User: The target is archaeal ribonuclease P protein component 1: MITAKNLKKHELIGLEAEIITSNNEDLVGLKGKIVDETRNLIVLETKKGEKKILKKEATFKIKIQDEEVRVDGNVLVGRPEERIKK

The starting antibody Fv, with its heavy chain (HC) and light chain (LC) each numbered sequentially, is: VH: QVQLKESGPGLVAPSQSLSITCTVSGFPLSKLGVHWVRQPPGKGLEWLGMMQRTGDTDYNSALKSRLSISKDNSKSQVFLKMNSLQTDDTAMYYCASNIPYESSGMAYWGQGTSVTVSS VL: DIVMTQSPSSLAMSVGQKVTMNCKSSQSLFDKAFNNNFLAWYQQKPGQSPKLLIYFASTRYSGVPDRFIGSGSGTDFTLTISSVEAEDLADYFCQQLFGDDYTFGGGTKVEIK

Predicted complex (target, then binder):
């Protein structure tokens, strides 16, 4: 079960996310479903298309079940199997 | 490449429901957004809604209470259901797909299927 | 709900003439996250399905001839046919893909003399 505490160790694909802060102000407020991730990127699918977001340059609001979790993208760097080891 | 084909009932009685199937070939449906658009005879185009590749749906706000869009990725089919048809729902019904991974425009269109609502 | 207004509703031109048609939206179609205007143009020849001409206001879709030119930004958009040909007889529609509903304009009918 995904919780706010274990989210940083969890696979992110399928989760809804919104960009809350970013080094690129133009991305703030962008929301969608995470359809892929790499070591350094989250790929959001939005109604307007796909957007690749550098994890380290943003904070995200991620929807899990009935709540939303705010997470610094720096703690999400790495693929899920790497994050589990941290 | 991406090819779409609509299949519908042709004639529907007023107050009944419309069901149309869009069959997609040449590209995986799981990677496409699919839209429904209608055009009454001699009139313009009206967007009805879409099935995003993620499974999320969006509907024309004026018609939302009567519309349902679903899909089956394994059959490569998208379904449109519209309830409570009236004569002004008579139109050509199209399914269309965006350029993969973008919502920049509907690049691929079916030939359309004609629906007449008449007693 | 974003209203799209096209003008003129119809026009007739001789082969070789420049055709200009306009599309105006009730609010800006520019999305800063994508750095693009979410405006498309379609051609519909008699008895055929619509065909994508232009997306992102000014990008020609693959296979569309160079004579079709999309321009504009924000709320005001133009489709130009620089030198119209007989096969350009069609209805032309703009569509916004910015808002919650992806509304079309009412269309411009182009006739060739």
């Amino acid at each position: 079960m995904i919780t706010a505490k274990n989210l940083k160790k969890h696979e992110l694909i399928g989760l809804e996310a919104e960009i809350i802060t970013s080094n690129n102000e133009d991305l703030v407020g962008l929301k969608g479903k995470i359809v892929d991730e790499t070591r350094n990127l989250i790929v959001l699918e939005t109604k307007k298309g796909e957007k690749k977001i550098l994890k380290k340059e943003a904070t995200f609001k991620i929807k899990i079940q009935d709540e939303e979790v705010r997470v610094d993208g720096n703690v999400l760097v790495g693929r899920p199997e790497e994050r589990i080891k941290k | 490449q991406v090819q779409l084909k609509e299949s519908g009932p042709g004639l529907v009685a007023p107050s009944q429901s419309l069901s149309i199937t869009c069959t997609v070939s040449g590209f995986p449906l799981s990677k496409l957004g699919v839209h429904w658009v209608r055009q009454p005879p001699g009139k313009g185009l009206e967007w009805l809604g879409m099935m995003q590749r993620t499974g999320d749906t969006d509907y024309n706000s004026a018609l939302k209470s009567r519309l349902s869009i679903s899909k089956d990725n394994s059959k490569s089919q998208v379904f449109l259901k519209m309830n409570s048809l009236q004569t002004d729902d008579t139109a050509m019904y199209y399914c269309a797909s965006n350029i993969p991974y973008e919502s920049s425009g509907m690049a691929y269109w079916g030939q359309g299927t004609s629906v007449t609502v008449s007693s | 709900d974003i209203v799209m207004t096209q003008s003129p509703s119809s026009l007739a031109m001789s082969v070789g003439q420049k055709v200009t048609m306009n599309c105006k939206s009730s609010q800006s179609l520019f999305d800063k996250a994508f750095n693009n205007n979410f405006l498309a143009w379609y051609q519909q020849k008699p008895g055929q399905s619509p065909k994508l001409l232009i997306y992102f206001a000014s990008t020609r879709y693959s296979g569309v001839p160079d004579r079709f030119i999309g321009s504009g930004s924000g709320t005001d958009f133009t489709l130009t046919i620089s030198s119209v040909e007989a096969e350009d007889l069609a209805d032309y529609f703009c569509q916004q893909l910015f808002g919650d509903d992806y509304t079309f304009g009412g269309g411009t009918k182009v006739e060739i003399k």

Advisor: All structures and binding outcomes here are computed predictions, and none is a measurement.

User: Were the binder to carry LC Asp31→Arg, how would it fare against the starting design?

Advisor: Likely far worse. Asp31, in CDR-L1, forms a salt bridge with target Lys48, and the variant has no reliably modelled pose. Arginine probably turns that attraction into repulsion. The starting design remains the baseline.

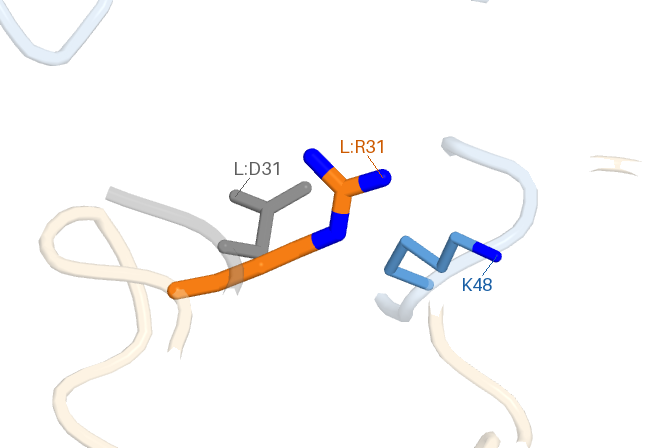
LC Asp31→Arg beside target Lys48, with the old side chain gray, the new one orange and target residues blue. Throughout, dashed lines are the polar contacts of just the one model drawn; the text follows the consensus of the predictions, so the two can differ.

User: Does HC Asp58→Glu gain or lose affinity?

Advisor: Neither; predicted affinity is conserved. Both acids lie against target Lys47 and form a salt bridge with it, so this CDR-H2 site seems to tolerate the extra length. Lys47 loses contact with HC Met50 but gains a hydrogen bond to the LC Gly99 backbone. The baseline keeps Asp58.

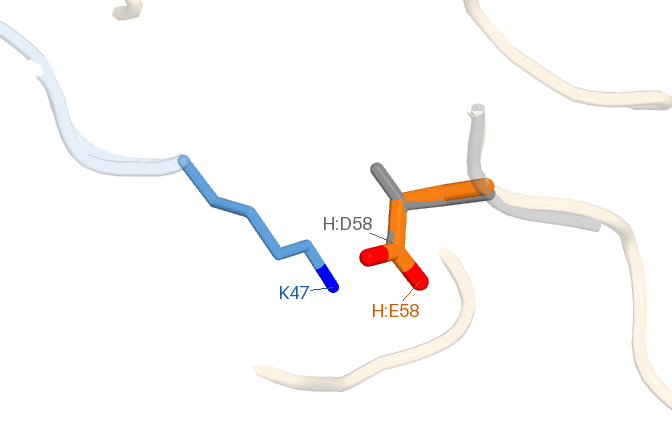
HC Asp58→Glu with target Lys47.

User: Should I expect LC Phe98→Ser to leave binding intact, or change it?

Advisor: Expect it to stay intact. Phe98, in CDR-L3, rests against target Lys48 and makes a backbone hydrogen bond with it. Serine gives up the packing but retains the bond, which suggests the ring contributes little. With no clear gain, Phe98 stays.

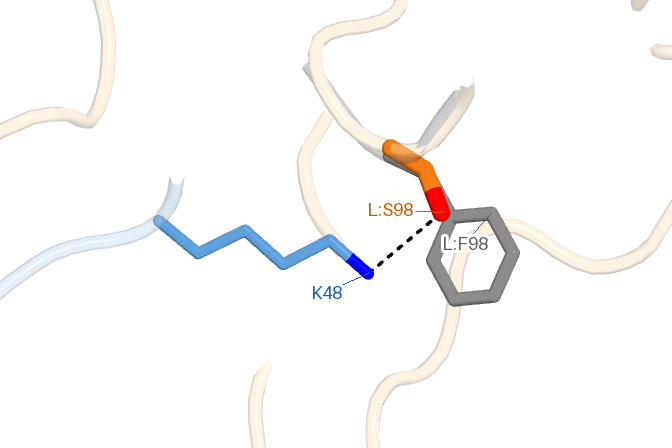
LC Phe98→Ser with target Lys48.

User: If LC Phe34→Tyr/Phe38→Tyr were made, would binding suffer?

Advisor: Yes, it is predicted to suffer. In CDR-L1, Phe34 lies against target Leu30, Lys48, Gly49 and Lys51, while Phe38 also meets Lys48. The variant's pose is too uncertain to read. The added hydroxyls may crowd the site or be costly to bury, but neither mutation can be blamed individually. Both are dropped.

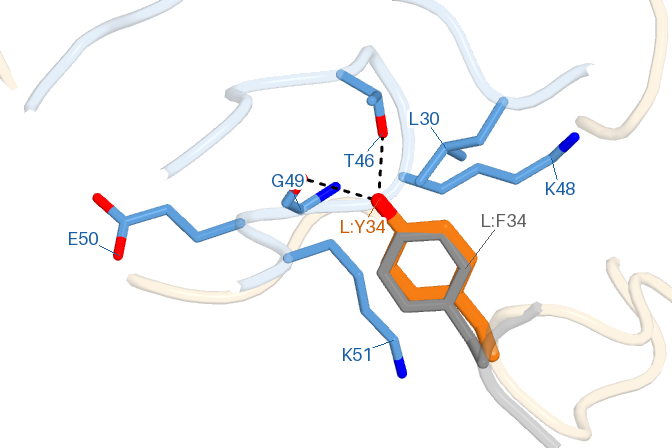
LC Phe34→Tyr near target Leu30, Lys48, Gly49 and Lys51.

User: How would HC Asp58→Glu/LC Phe98→Glu fare against the baseline?

Advisor: Likely on par. LC Glu98 keeps the backbone hydrogen bond to target Lys48 and replaces the ring's packing with a salt bridge. HC Glu58 still touches target Lys47, but here lacks the salt bridge Asp58 makes. Gain and loss may cancel, or both may be minor. The baseline is unchanged.

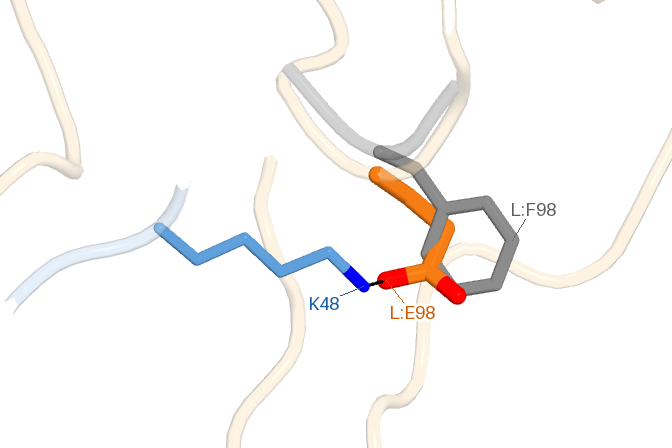
LC Phe98→Glu with target Lys48.

User: Explain whether HC Ser103→Asp/LC Phe98→Leu gains or loses affinity.

Advisor: It loses a great deal of predicted affinity. Ser103, in CDR-H3, and Phe98 both contact target Lys48, and the variant yields no trustworthy pose. Since position 98 tolerates serine, suspicion falls on Asp103, perhaps too large or too costly to bury despite its complementary charge. Neither mutation is tested alone, so that is only an inference. Neither is kept.

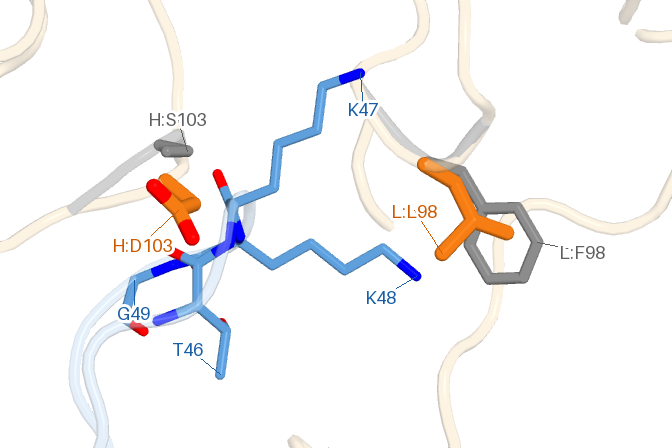
HC Ser103→Asp/LC Phe98→Leu, overlaid on the baseline's pose, with target Thr46, Lys47, Lys48 and Gly49.

User: Would LC Phe38→Val leave binding intact, or change it?

Advisor: The prediction is a change for the worse. Phe38 sits against target Lys48, and with valine the binder cannot be placed with confidence. An aromatic face suits lysine's long hydrocarbon stem, which a short, branched side chain may fail to reach. Phe38 stays.

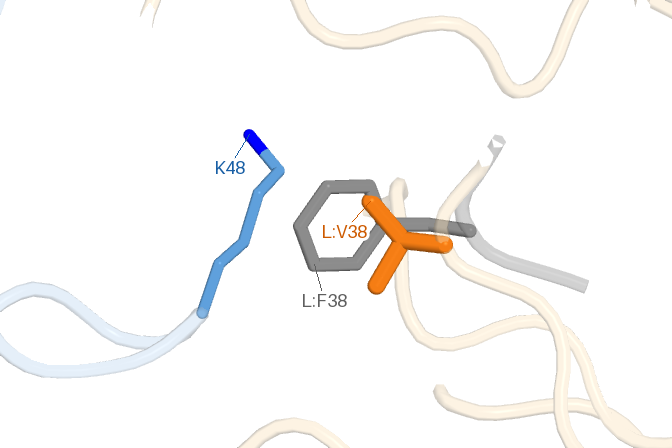
LC Phe38→Val with target Lys48.

User: Would binding suffer with LC Lys32→Arg?

Advisor: No, it is expected to hold steady. Lys32, in CDR-L1, touches target Asp26, and arginine adds a salt bridge to that contact. The bridge brings no clear benefit, possibly because water competes for both charges. The baseline keeps lysine.

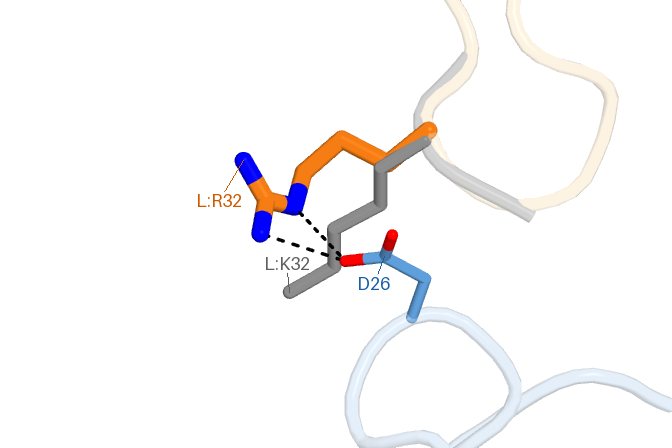
LC Lys32→Arg with target Asp26.

User: Were the binder to carry HC Gly33→Trp/Asp56→Thr, how would it compare?

Advisor: Likely better than the baseline. Gly33, in CDR-H1, has no consistent target contact, whereas tryptophan spreads across target Glu45, Thr46, Lys47 and Gly49 and hydrogen-bonds to Glu45. In CDR-H2, Asp56 pairs with target Lys33 but sits near the like charge of target Glu16; threonine removes both interactions and only grazes Lys33. HC Gln52 also comes against Glu45, while HC Asp58 loses its salt bridge to Lys47.

Filling empty space and relieving repulsion could each help, and their shares cannot be separated. This variant becomes the baseline.

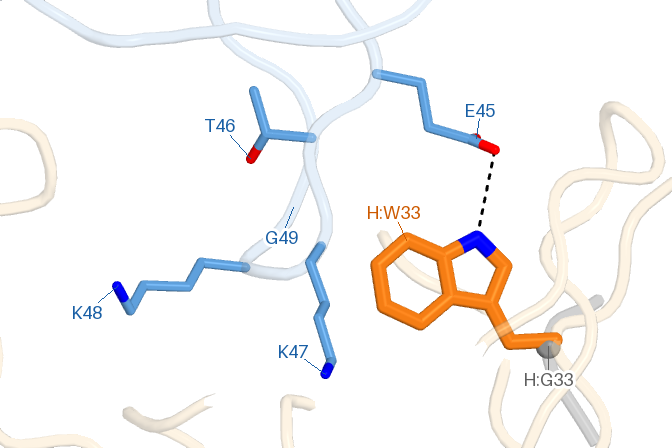
HC Gly33→Trp with target Glu45, Thr46, Lys47, Lys48 and Gly49.

User: Does HC Arg53→Lys gain or lose affinity against that baseline?

Advisor: Neither, according to the prediction. Arg53, in CDR-H2, forms salt bridges with target Glu45 and Glu50. Lysine keeps the bridge to Glu50 and still touches Glu45, so a long, positive side chain of either kind seems sufficient. Arg53 stays.

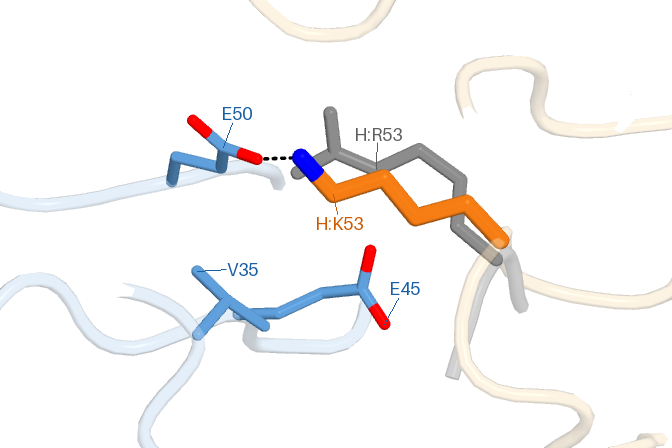
HC Arg53→Lys with target Val35, Glu45 and Glu50.

User: Should I expect LC Phe98→Val to change binding?

Advisor: No, expect it to remain intact. Valine keeps the packing against target Lys48 but loses the backbone hydrogen bond, the reverse of serine. Neither interaction appears essential by itself. The mutation is not carried forward.

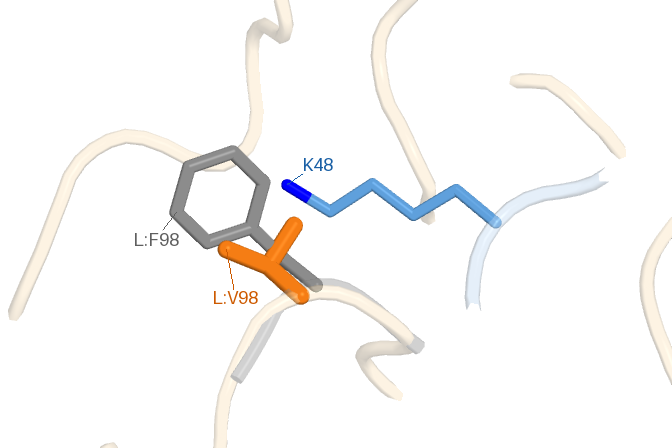
LC Phe98→Val with target Lys48.

User: If HC Gln52→Arg were made, would binding suffer?

Advisor: No, predicted binding actually improves. Gln52, in CDR-H2, touches target Glu45, and the longer arginine reaches target Lys47 as well. Broader packing and more positive charge near the target's glutamates may help, but the contacts explain the gain only partly. Arg52 makes no salt bridge, and Glu45 loses both its hydrogen bond to HC Trp33 and its bridge to HC Arg53. Arg52 joins the baseline.

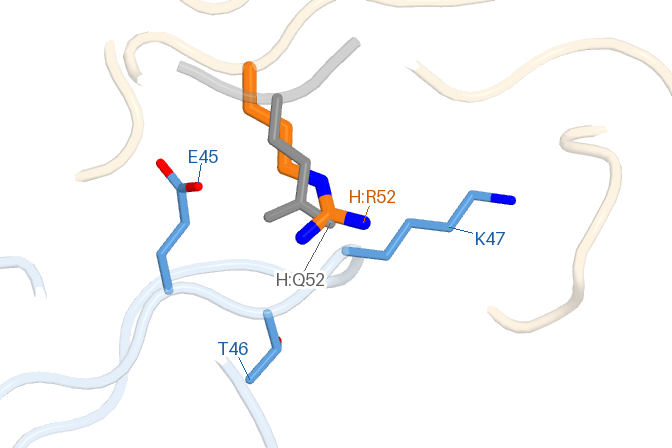
HC Gln52→Arg with target Glu45, Thr46 and Lys47.

User: How would the binder fare with LC Leu97→Glu?

Advisor: Likely worse than the baseline. Either residue at this CDR-L3 position only brushes target Lys48, so the effect looks indirect. Target Lys47 loses its packing against HC Trp33, Met50 and Asp58. It gains a salt bridge to LC Asp100 and a backbone hydrogen bond with HC Arg52, and Trp33 regains its bond to target Glu45, but these apparently do not compensate. The new charge may unsettle the loops around Lys47. Leu97 stays.

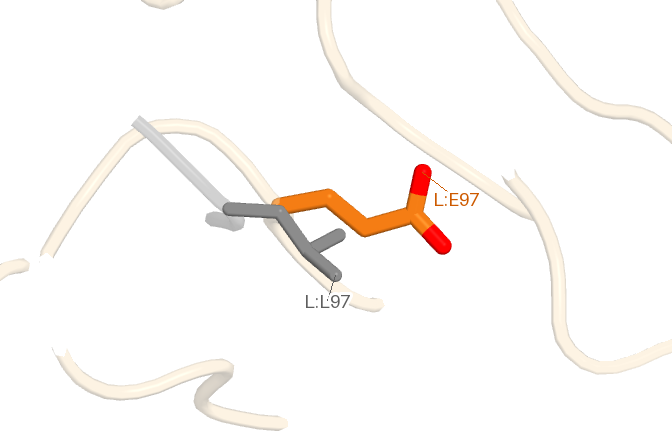
LC Leu97→Glu, with no target residue near enough to be drawn.

User: Explain whether LC Phe98→Glu alone gains or loses affinity.

Advisor: Neither; computed affinity is conserved. Glutamate trades packing against target Lys48 for a salt bridge, and LC Asp31 loses its own packing there. HC Trp33, Arg52 and Thr54 pick up hydrogen bonds to target Glu45, without a net benefit. Position 98 again looks permissive, and the baseline keeps phenylalanine.

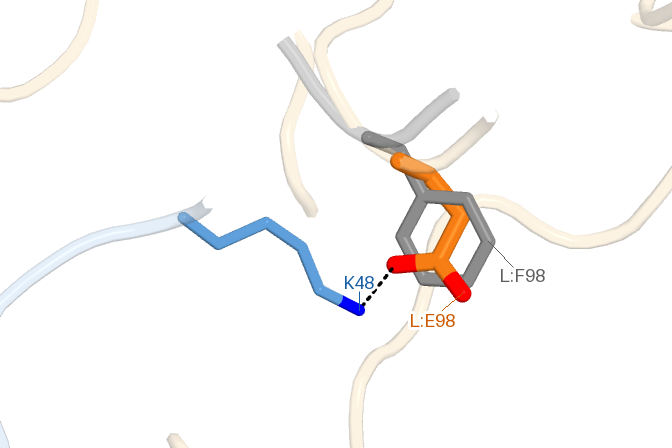
LC Phe98→Glu with target Lys48.

User: Should I expect HC Thr54→Ser to leave binding intact, or change it?

Advisor: Expect a change for the better. Thr54, in CDR-H2, lies against target Val35 and Glu45 and hydrogen-bonds to Glu45. Serine sheds that packing, keeps the bond and adds a backbone hydrogen bond with Glu45, while HC Trp33 gains one to target Glu50. Removing the methyl group may let the loop settle into better bonding geometry. Ser54 enters the baseline.

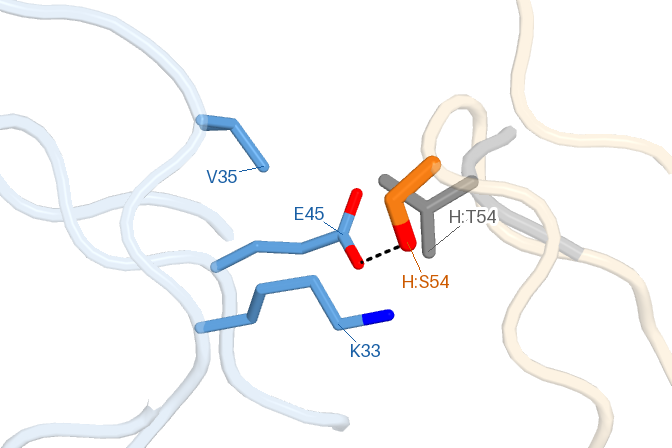
HC Thr54→Ser with target Lys33, Val35 and Glu45.

User: If HC Ser54→Lys were made, would binding suffer?

Advisor: Yes, predicted binding suffers badly. Lysine touches target Val35 but loses serine's hydrogen bonds to Glu45. HC Trp33 also loses its bond to target Glu50, though it gains contact with Lys48, and HC Arg52 forms a salt bridge with Glu45. The site seems to need a small hydroxyl side chain, and nearby target Lys33 may repel the new charge. Ser54 stays.

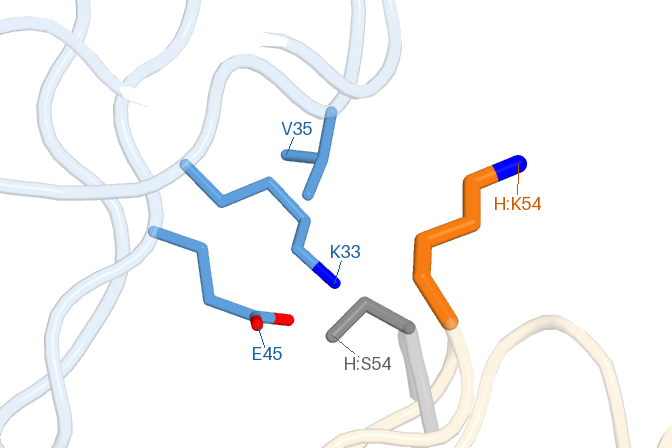
HC Ser54→Lys with target Lys33, Val35 and Glu45.

User: Which design comes out best overall?

Advisor: The one carrying HC Gly33→Trp/Gln52→Arg/Thr54→Ser/Asp56→Thr, with the LC unchanged. It is predicted to bind far better than the starting design, and its interface is modelled with confidence.

Its sequence is: VH: QVQLKESGPGLVAPSQSLSITCTVSGFPLSKLWVHWVRQPPGKGLEWLGMMRRSGTTDYNSALKSRLSISKDNSKSQVFLKMNSLQTDDTAMYYCASNIPYESSGMAYWGQGTSVTVSS VL: DIVMTQSPSSLAMSVGQKVTMNCKSSQSLFDKAFNNNFLAWYQQKPGQSPKLLIYFASTRYSGVPDRFIGSGSGTDFTLTISSVEAEDLADYFCQQLFGDDYTFGGGTKVEIK

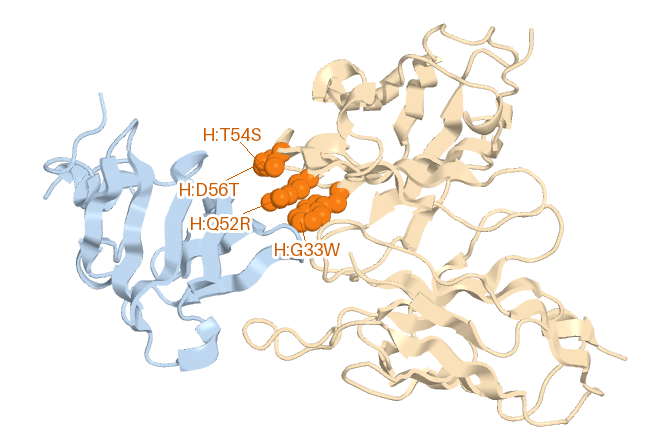
The whole final complex, with the target pale blue, the binder pale orange and the side chains that differ from the start as orange spheres.

User: What does this target want from a binder?

Advisor: The predictions favor close coverage of the target's stretch from Glu45 to Lys51, with charges matched locally.

At target Glu45 and Glu50, they favor hydrogen-bond donors and positive charge: arginine at HC 52, arginine or lysine at HC 53, and a small hydroxyl at HC 54, preferably serine. HC Tyr101 also bonds to Glu50. The broad ring of HC Trp33 spans this region, though its benefit is seen only together with Thr56.

Target Lys47 is held by packing from HC Trp33, Met50, Arg52 and Asp58, and by hydrogen bonds involving the backbone with LC Asp100 and Tyr102. At target Lys48, the predictions favor an acid at LC 31 and phenylalanines at LC 34 and 38. There is more freedom at LC 98, and for like-charge swaps at LC 32 and HC 58.

They disfavor arginine at LC 31, lysine at HC 54, valine at LC 38, tyrosines at LC 34 and 38 together, glutamate at LC 97 and, less certainly, aspartate at HC 103. An extra salt bridge is not enough by itself to improve predicted binding; the favored changes appear to improve the fit around Glu45, Lys47 and Glu50.